A nanobody against the protein component of ribonuclease P

A tyrosine on a helix stands out on this face of the ribonuclease P protein component from Peptococcaceae. Beside it runs a strand lined with valine and leucine, and arginines and lysines ring the area. Here we follow a nanobody through substitutions at and around that site. Every structure and outcome is predicted, and none rests on a binding measurement.

Target: MIKKIYRLKSPKDFRKAYQKGKSLVNPYLVLYCRKNQKDQYRIGFSISKKVGKAVIRNRVKRRLREICRLHERIFPKGWDLIFVARVRIKDASYRVMEKSVFDLVKRMGDQSWFNY

Starting nanobody: QVQLQESGGGLVQAGGSLRLSCAVSGSGIIIQVSDWYRQAPGKQRELVASLTQNGVKYYADSVKGRFTITRDNAKNTVYLQMNSLKPEDTAVYYCHALVILLSGPGPPGEYWGQGTQVTVSS

The two are predicted to dock like this:
């Protein structure tokens, strides 16, 4: 079986990250981060209807999941991370999406509020 | 219920300054991200600047060092200070926000203003 990433599943945990977490942005994505009480990262995805029709949204979500799966080692343990797609992502190539994920995670590591 | 209203656009000579404002109205909201976009004629809308609720900023390379995004939380107003303006900055500037409704179902919603014209003459 293909290795799966650790997923954020609970609507309550999504809402905590949105309301109480830290955030970073670039043109394609918003990253919400919140320290959890676990020994592992958890990743959530949110792609609103404004990104496009279901086919487009499913493609974006699938590509973001794959990027995260292939590069799971960049994600810090002890953090909940939510990637929220911005509308421009519908026109982004896989490589642009990948660079956008790396940009946000790298910049997260540079923040004064970040600790491992 | 969430509304964004821009102001402060106009005509200015190259090298000049303008300050754009975006007032966000609505009750029971948390503004997660505030953005300024711009769209020049015949071009795609581009992100110019962003400010998160925790103060993290982003600027497009074309405006770094010249533009500053700030926010007055008491007034729910976001500003774009534009200095050293160039003719290539001519565009319609749009306020945009990602907003959580406290009564709503979870992910942030997107809201746009109607835009304000900025024209920089040489």
């Amino acid at each position: 079986m293909i290795k799966k990433i650790y997923r954020l599943k609970s609507p309550k945990d999504f809402r905590k990250a949105y309301q109480k977490g830290k955030s970073l942005v670039n043109p394609y994505l918003v990253l919400y981060c919140r320290k959890n009480q676990k020994d592992q990262y958890r990743i959530g995805f949110s792609i609103s209807k404004k990104v496009g029709k279901a086919v487009i949204r499913n493609r974006v979500k699938r590509r973001l999941r794959e990027i995260c799966r292939l590069h799971e080692r960049i994600f810090p343990k002890g953090w909940d991370l939510i990637f929220v797609a911005r509308v421009r992502i519908k026109d982004a190539s896989y490589r642009v999406m990948e660079k956008s994920v790396f940009d946000l995670v790298k910049r997260m590591g540079d923040q004064s509020w970040f600790n491992y | 219920q969430v509304q964004l209203q821009e102001s402060g656009g106009g005509l200015v000579q190259a090298g000049g300054s303008l300050r754009l404002s975006c007032a966000v109205s609505g009750s029971g909201i948390i503004i997660q991200v505030s953005d300024w976009y711009r769209q020049a004629p015949g071009k795609q809308r581009e992100l110019v600047a962003s400010l998160t609720q925790n103060g993290v900023k982003y600027y497009a390379d074309s405006v770094k060092g010249r533009f500053t995004i700030t926010r007055d939380n008491a007034k729910n107003t976001v500003y774009l200070q534009m200095n050293s303006l160039k003719p290539e900055d001519t565009a319609v500037y749009y306020c945009h926000a990602l907003v959580i409704l406290l009564s709503g179902p979870g992910p942030p919603g997107e809201y746009w203003g109607q835009g304000t014209q900025v024209t920089v003459s040489s």

Numbering runs sequentially along each chain rather than by an antibody scheme, which makes the target's tyrosine Y18. Substitutions are always in the binder, and each mutant is built on and compared with the running best.

The first mutant is S50->L, in CDR2, where the serine rests against the target's V25. Following this substitution, the complex shows severely impaired predicted binding, and the model cannot place the binder reliably. Leucine would ordinarily suit a valine neighbor, so the likely trouble is a lack of room.

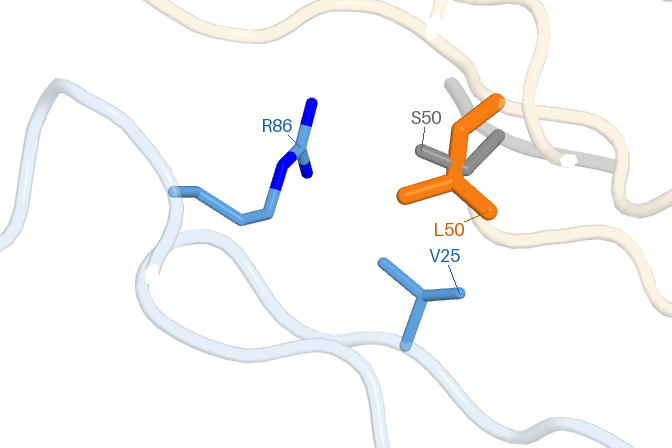
S50->L near the target's V25 and R86, with the old side chain in gray, the new one in orange and target residues in blue. Each close-up shows one of several predicted models, with close polar atoms joined by dashes; the text follows the consensus of the predictions, so the two can differ.

L101->D and G106->P both lie in CDR3. The leucine has no lasting contact with the target, and the glycine only grazes its Y18. In silico, affinity falls far below the running best, and no dependable pose emerges. Such sparse contacts do not explain the loss, though a new charge or a rigid proline could reshape the loop.

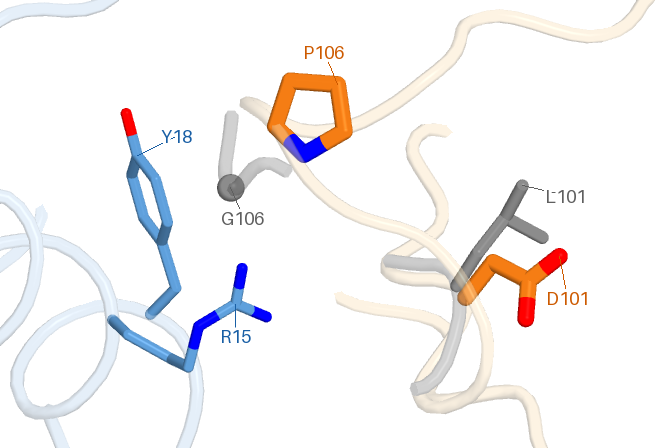
G106->P and L101->D with the target's R15 and Y18.

S103->G removes a CDR3 side chain that makes no consistent contact with the target. The variant gains predicted affinity and becomes the running best. The glycine finds no partner either, and the binder's Q53 loses a hydrogen bond to the backbone of the target's G21. The contacts offer no explanation, but glycine may let the loop bend more comfortably.

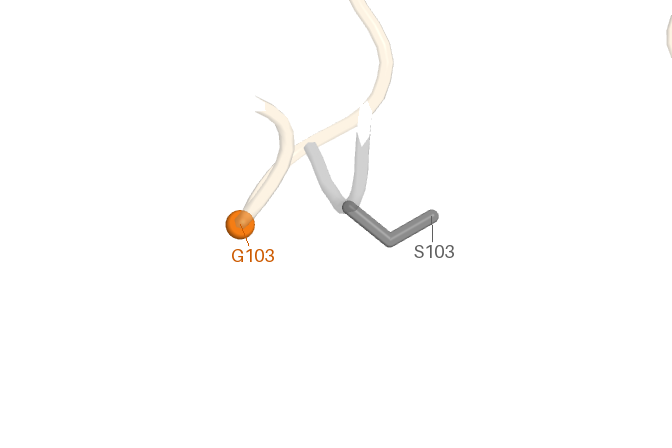
S103->G, with no target residue near enough to be drawn.

Next come Q32->R in CDR1 with H96->N and P108->A in CDR3. The glutamine hydrogen-bonds to the backbone of the target's Y18 and lies against its Y32, the histidine brushes R86, and the proline leans on Y18. Relative to the running best, this mutant is predicted to bind much worse, and its position on the target is uncertain. Disturbing two of the tyrosine's partners could be costly, but no single substitution can be blamed.

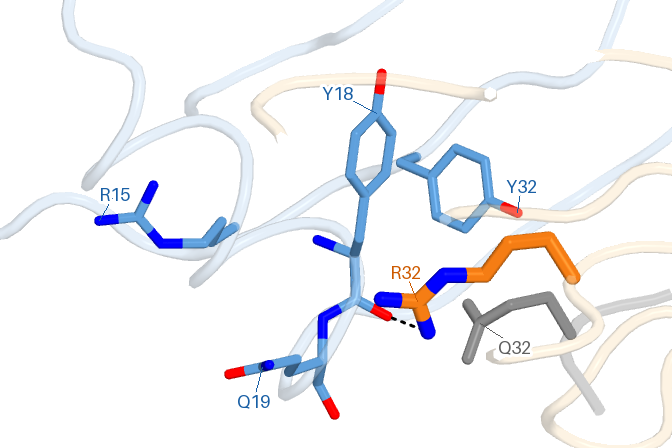
Q32->R with the target's R15, Y18, Q19 and Y32.

H96->Y changes only the histidine at the fringe of the target's R86. With this substitution, modelled binding is badly impaired and no convincing complex forms. So light a contact hardly accounts for that. Both replacements tried here appear in poor mutants, so the histidine may help support the base of CDR3.

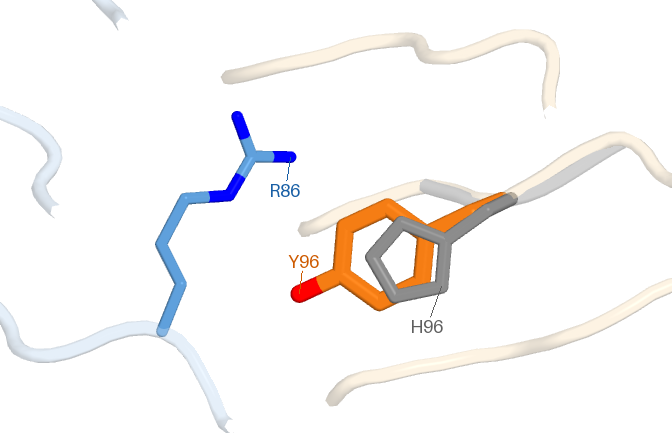
H96->Y, laid onto the earlier design's pose, beside the target's R86.

E110->D shortens an acidic CDR3 residue whose backbone hydrogen-bonds to the target's K50. Computed affinity declines steeply from the running best, with no trustworthy pose. The charge is conserved and the bond uses the main chain, so the cause is unclear. In this version of the loop, even a small change may shift the backbone.

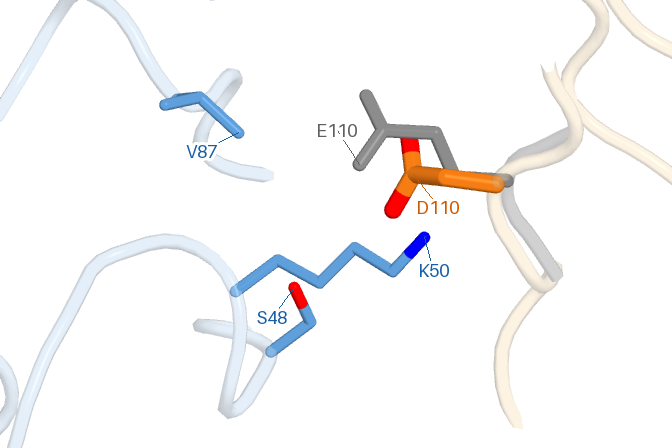
E110->D with the target's S48, K50 and V87.

V33->D and P108->L alter the CDR1 valine that meets the target's V25 and the CDR3 proline that meets its Y18. The variant is predicted to lose much of its affinity, and the model settles on no clear arrangement. Burying a carboxylate against valine is a plausible cause, since it gives up water for no polar partner, but this pair cannot separate the two effects.

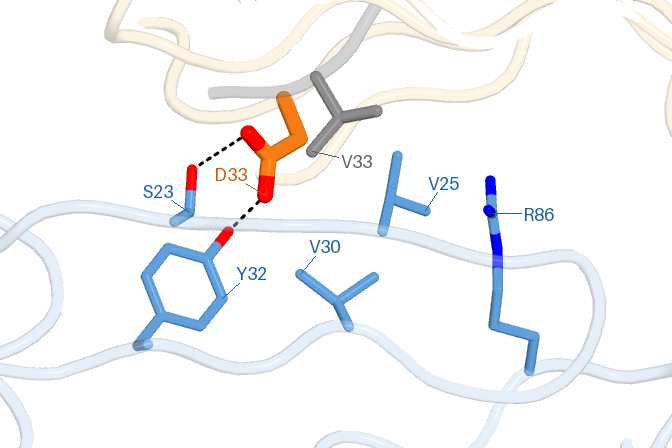
V33->D with the target's S23, V25, V30, Y32 and R86.

Q32->V and E110->F put hydrophobic side chains at positions that hydrogen-bond to the target's Y18 backbone and K50, respectively. Relative to the running best, this mutant is predicted to bind worse. The valine touches the target's V30 and Y32, while the phenylalanine keeps the backbone bond and spreads over K50, V51, R86 and V87. The pose shifts, however. New hydrogen bonds form to the target's R86, S23 and Y18, but the binder's V33 leaves V25, and its P107 and P108 leave Y18. The gains apparently do not repay those losses.

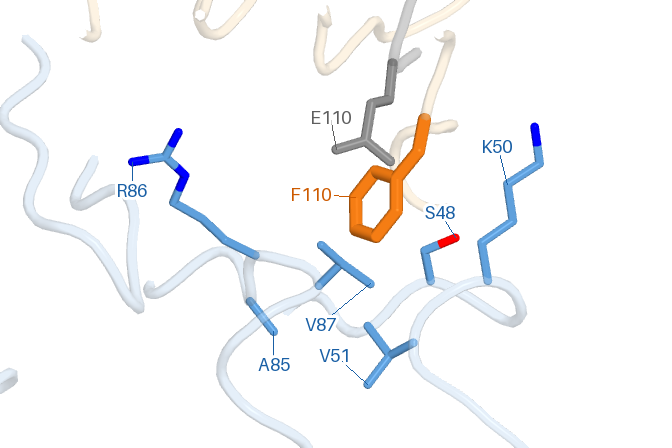
E110->F with the target's S48, K50, V51, A85, R86 and V87.

Y58->W enlarges the CDR2 ring that sits against the target's P27. Following this substitution, the complex shows improved predicted binding, and the tryptophan is carried forward. It reaches the target's N26 as well as P27. Aromatic faces pair well with proline, and the broader ring probably covers more of this turn.

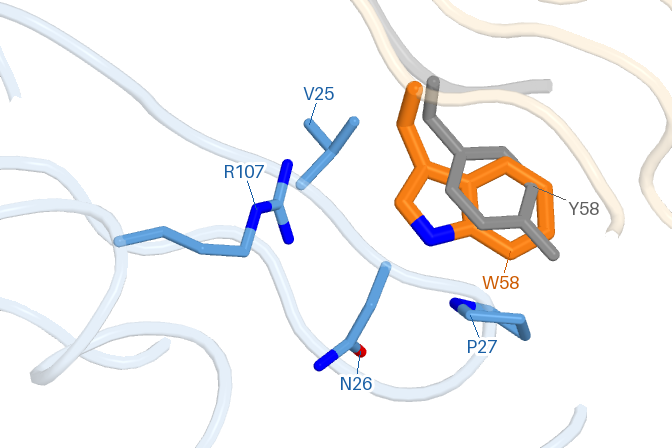
Y58->W with the target's V25, N26, P27 and R107.

The next mutant combines N54->K and E110->Y. The CDR2 asparagine touches the target's K22 and hydrogen-bonds to both the backbone and side chain of S23, while the glutamate now only skims K50 and V87. In silico, affinity drops far below the running best, and the binder has no reliable placement. Lysine would probably break the bonds to S23 and crowd a like charge against K22, though the tyrosine may share the blame.

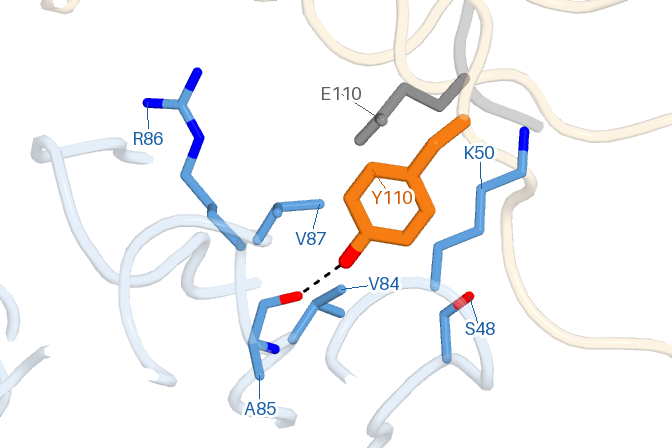
E110->Y with the target's S48, K50, V84, A85, R86 and V87.

Q53->K and V56->T both sit in CDR2, where the glutamine makes faint contact with the target's S23 and the valine lies against L24. This variant gains computed affinity, and both substitutions join the running best. The lysine hydrogen-bonds to the backbone of the target's Q19, and the threonine to the backbone of S23. Lysine suits the free carbonyls at a helix end, and threonine adds a hydroxyl while keeping valine's shape. Either or both could be responsible.

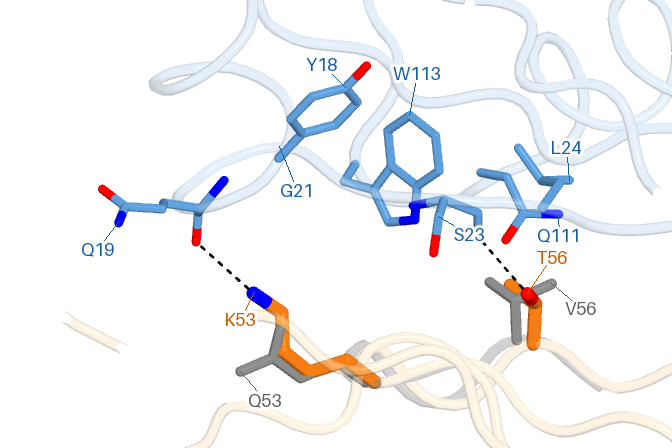
V56->T and Q53->K with target residues including Y18, Q19, S23 and L24.

T52->S, N54->D and I100->K arrive together. The CDR2 threonine spans the target's S23, L24 and V25, the asparagine bonds to S23, and the CDR3 isoleucine covers Y18 and Q19. Relative to the running best, the mutant is expected to bind far worse. Serine gains a bond to the S23 backbone but lets go of L24 and V25. Aspartate keeps the K22 contact and the backbone bond but loses the bond to the S23 side chain, and the new lysine finds no stable partner. The binder's K53 also trades the Q19 backbone for that of G21. Lost nonpolar contact is a likely contributor.

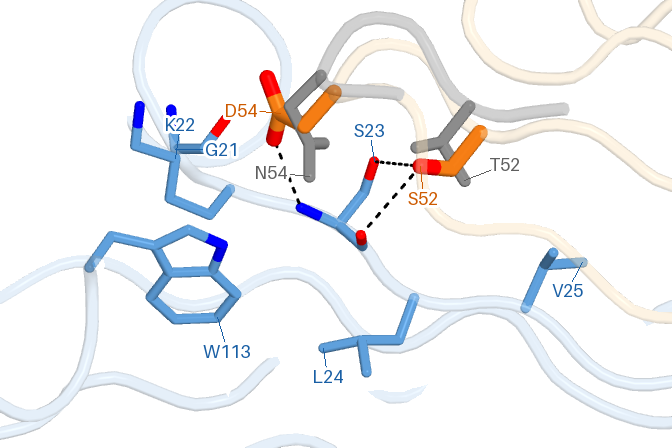
T52->S and N54->D with the target's G21 through V25 and W113.

Another mutant carries D35->H, S50->R and P105->T. The CDR1 aspartate forms a salt bridge with the target's R86, the serine adjoins V25, and the CDR3 proline lightly touches R15. Following these substitutions, predicted binding is greatly impaired and the pose is unresolved. Removing an acid and adding an arginine near R86 looks unfavorable, and position 50 again receives a bulky side chain, but none of these effects is isolated.

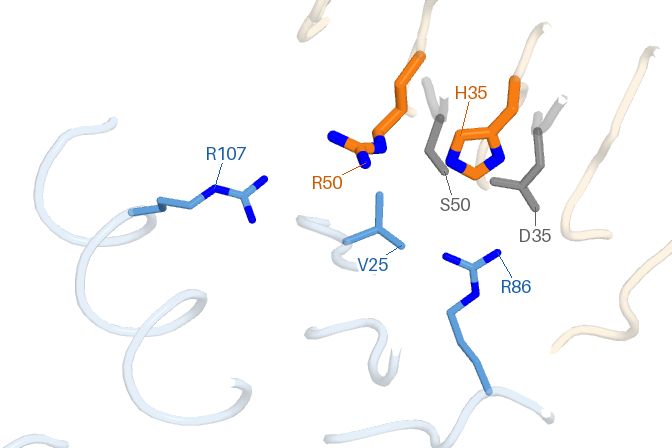
S50->R and D35->H with the target's V25, R86 and R107.

P108->L now appears alone, replacing the proline beside the target's Y18. In silico, affinity is on par with the running best, which stays unchanged. Leucine touches both Y18 and Y32 of the target, while the binder's K53 gains a bond to the Y18 backbone and its W58 reaches V25. The added contact may be offset by a floppier loop. This tolerance points toward V33->D as the problem in the earlier pair, although the surrounding sequence has since changed.

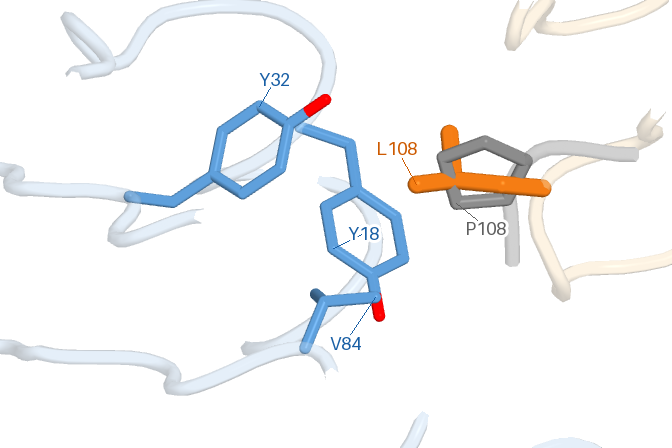
P108->L with the target's Y18, Y32 and V84.

N54->L swaps the amide that bonds to the target's S23 and touches K22 for a hydrocarbon of similar size. The variant suffers a large predicted loss of affinity, with no credible docking. Leucine's side chain cannot hydrogen-bond. Together with the lysine and aspartate mutants, this suggests that the site needs an amide able to both donate and accept.

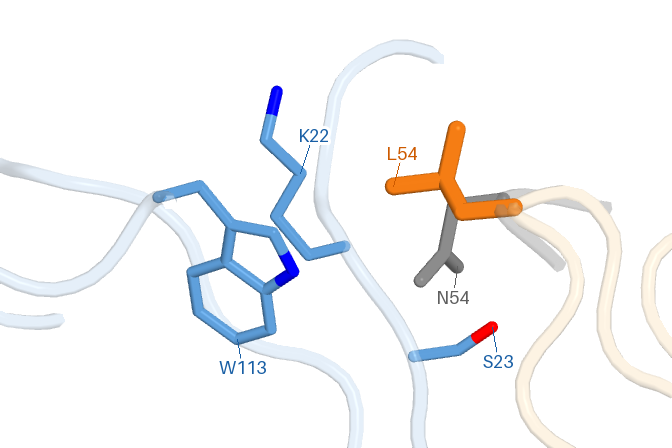
N54->L with the target's K22, S23 and W113.

E110->V replaces the glutamate, which in the running best lies along the target's K50 and bonds to it through the backbone. By comparison, the mutant is predicted to bind much worse. Valine has no persistent target contact, and gains elsewhere do not compensate: the binder's K53 bonds to the Y18 backbone, T56 meets L24, and L98 meets Y32. Losing the hold on K50, along with a negative charge in a basic region, is the likely cost.

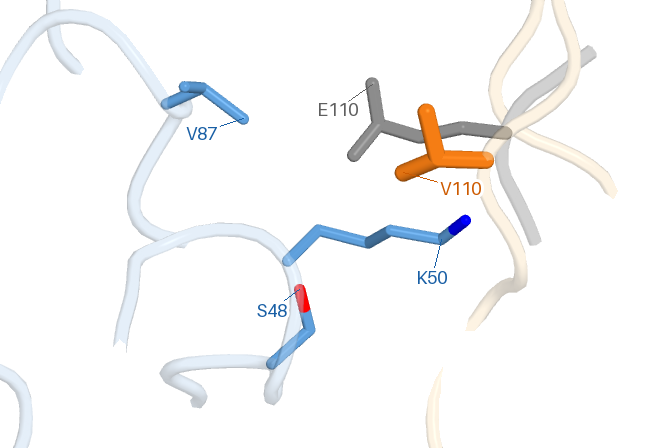
E110->V with the target's S48, K50 and V87.

D35->N, T52->K and G104->D touch all three CDRs. The aspartate pairs with the target's R86, the threonine lies across S23 to V25, and the glycine's backbone hydrogen-bonds to R15. Following these substitutions, the complex shows sharply impaired modelled binding and no well-defined pose. Any could contribute, since asparagine cannot form the salt bridge, lysine is long for a snug site, and aspartate restricts the backbone more than glycine.

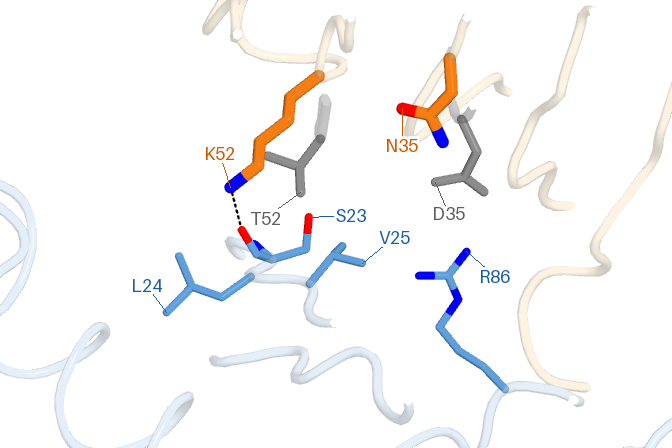
T52->K and D35->N with the target's S23, L24, V25 and R86.

I100->L, P108->L and E110->D all fall in CDR3. The isoleucine contacts the target's Y18 and Q19, the proline Y18, and the glutamate K50. In silico, affinity improves over the running best, and all three are kept. L100 and D110 preserve their predecessors' contacts, and L108 adds the target's Y32. The binder's K53 gains a bond to the Y18 backbone, and the backbone of its L101 bonds to R15. Alone, P108->L is predicted to be neutral and E110->D to be very harmful in an earlier design, so the effects seem to depend on context. The two leucines may seat the loop in a way that suits the shorter acid.

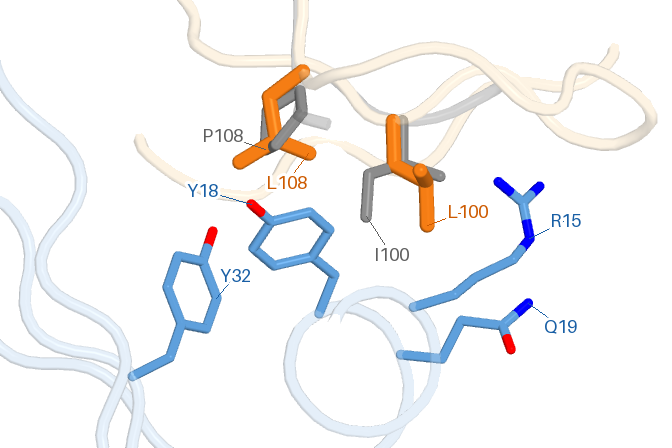
I100->L and P108->L with the target's R15, Y18, Q19 and Y32.

That mutant is the best overall, with far better predicted binding than the starting nanobody and a confidently modelled interface. It carries Q53->K, V56->T, Y58->W, I100->L, S103->G, P108->L and E110->D.

Final nanobody: QVQLQESGGGLVQAGGSLRLSCAVSGSGIIIQVSDWYRQAPGKQRELVASLTKNGTKWYADSVKGRFTITRDNAKNTVYLQMNSLKPEDTAVYYCHALVLLLGGPGPLGDYWGQGTQVTVSS

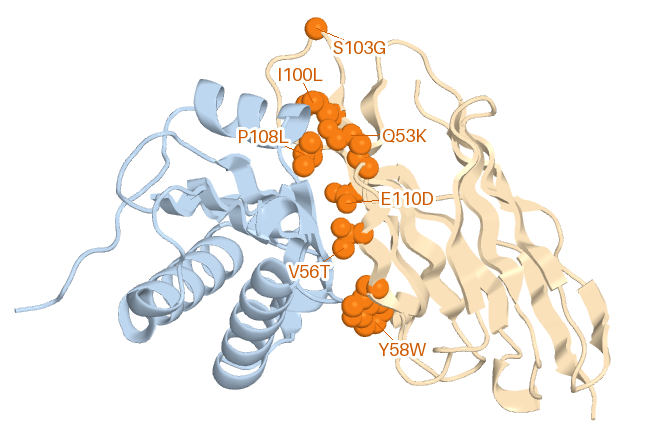
The final complex, with the target in pale blue, the binder in pale orange and the side chains that differ from the start as orange spheres.

The predictions favor a binder that surrounds the target's Y18, with nonpolar side chains at binder positions 100 and 108 and hydrogen bonds to its backbone from Q32 and K53. Along the target's strand, they favor close-fitting residues at 33, 50 and 52 (valine, serine and threonine), with asparagine at 54 and threonine at 56 bonding to S23. A broad aromatic ring at 58 suits the target's P27. The best model also places acids by the target's basic residues, with D35 paired to R86 and D110 against K50, and it keeps histidine at 96 and glycine at 103.

The same predictions argue against bulk at 50, replacing the amide at 54, tyrosine at 96 and valine at 110. Less directly, they discourage new charges at 33, 52 or 100 and removing the acid at 35. They also favor judging CDR3 substitutions in combination, since one that is costly alone can belong to the best design.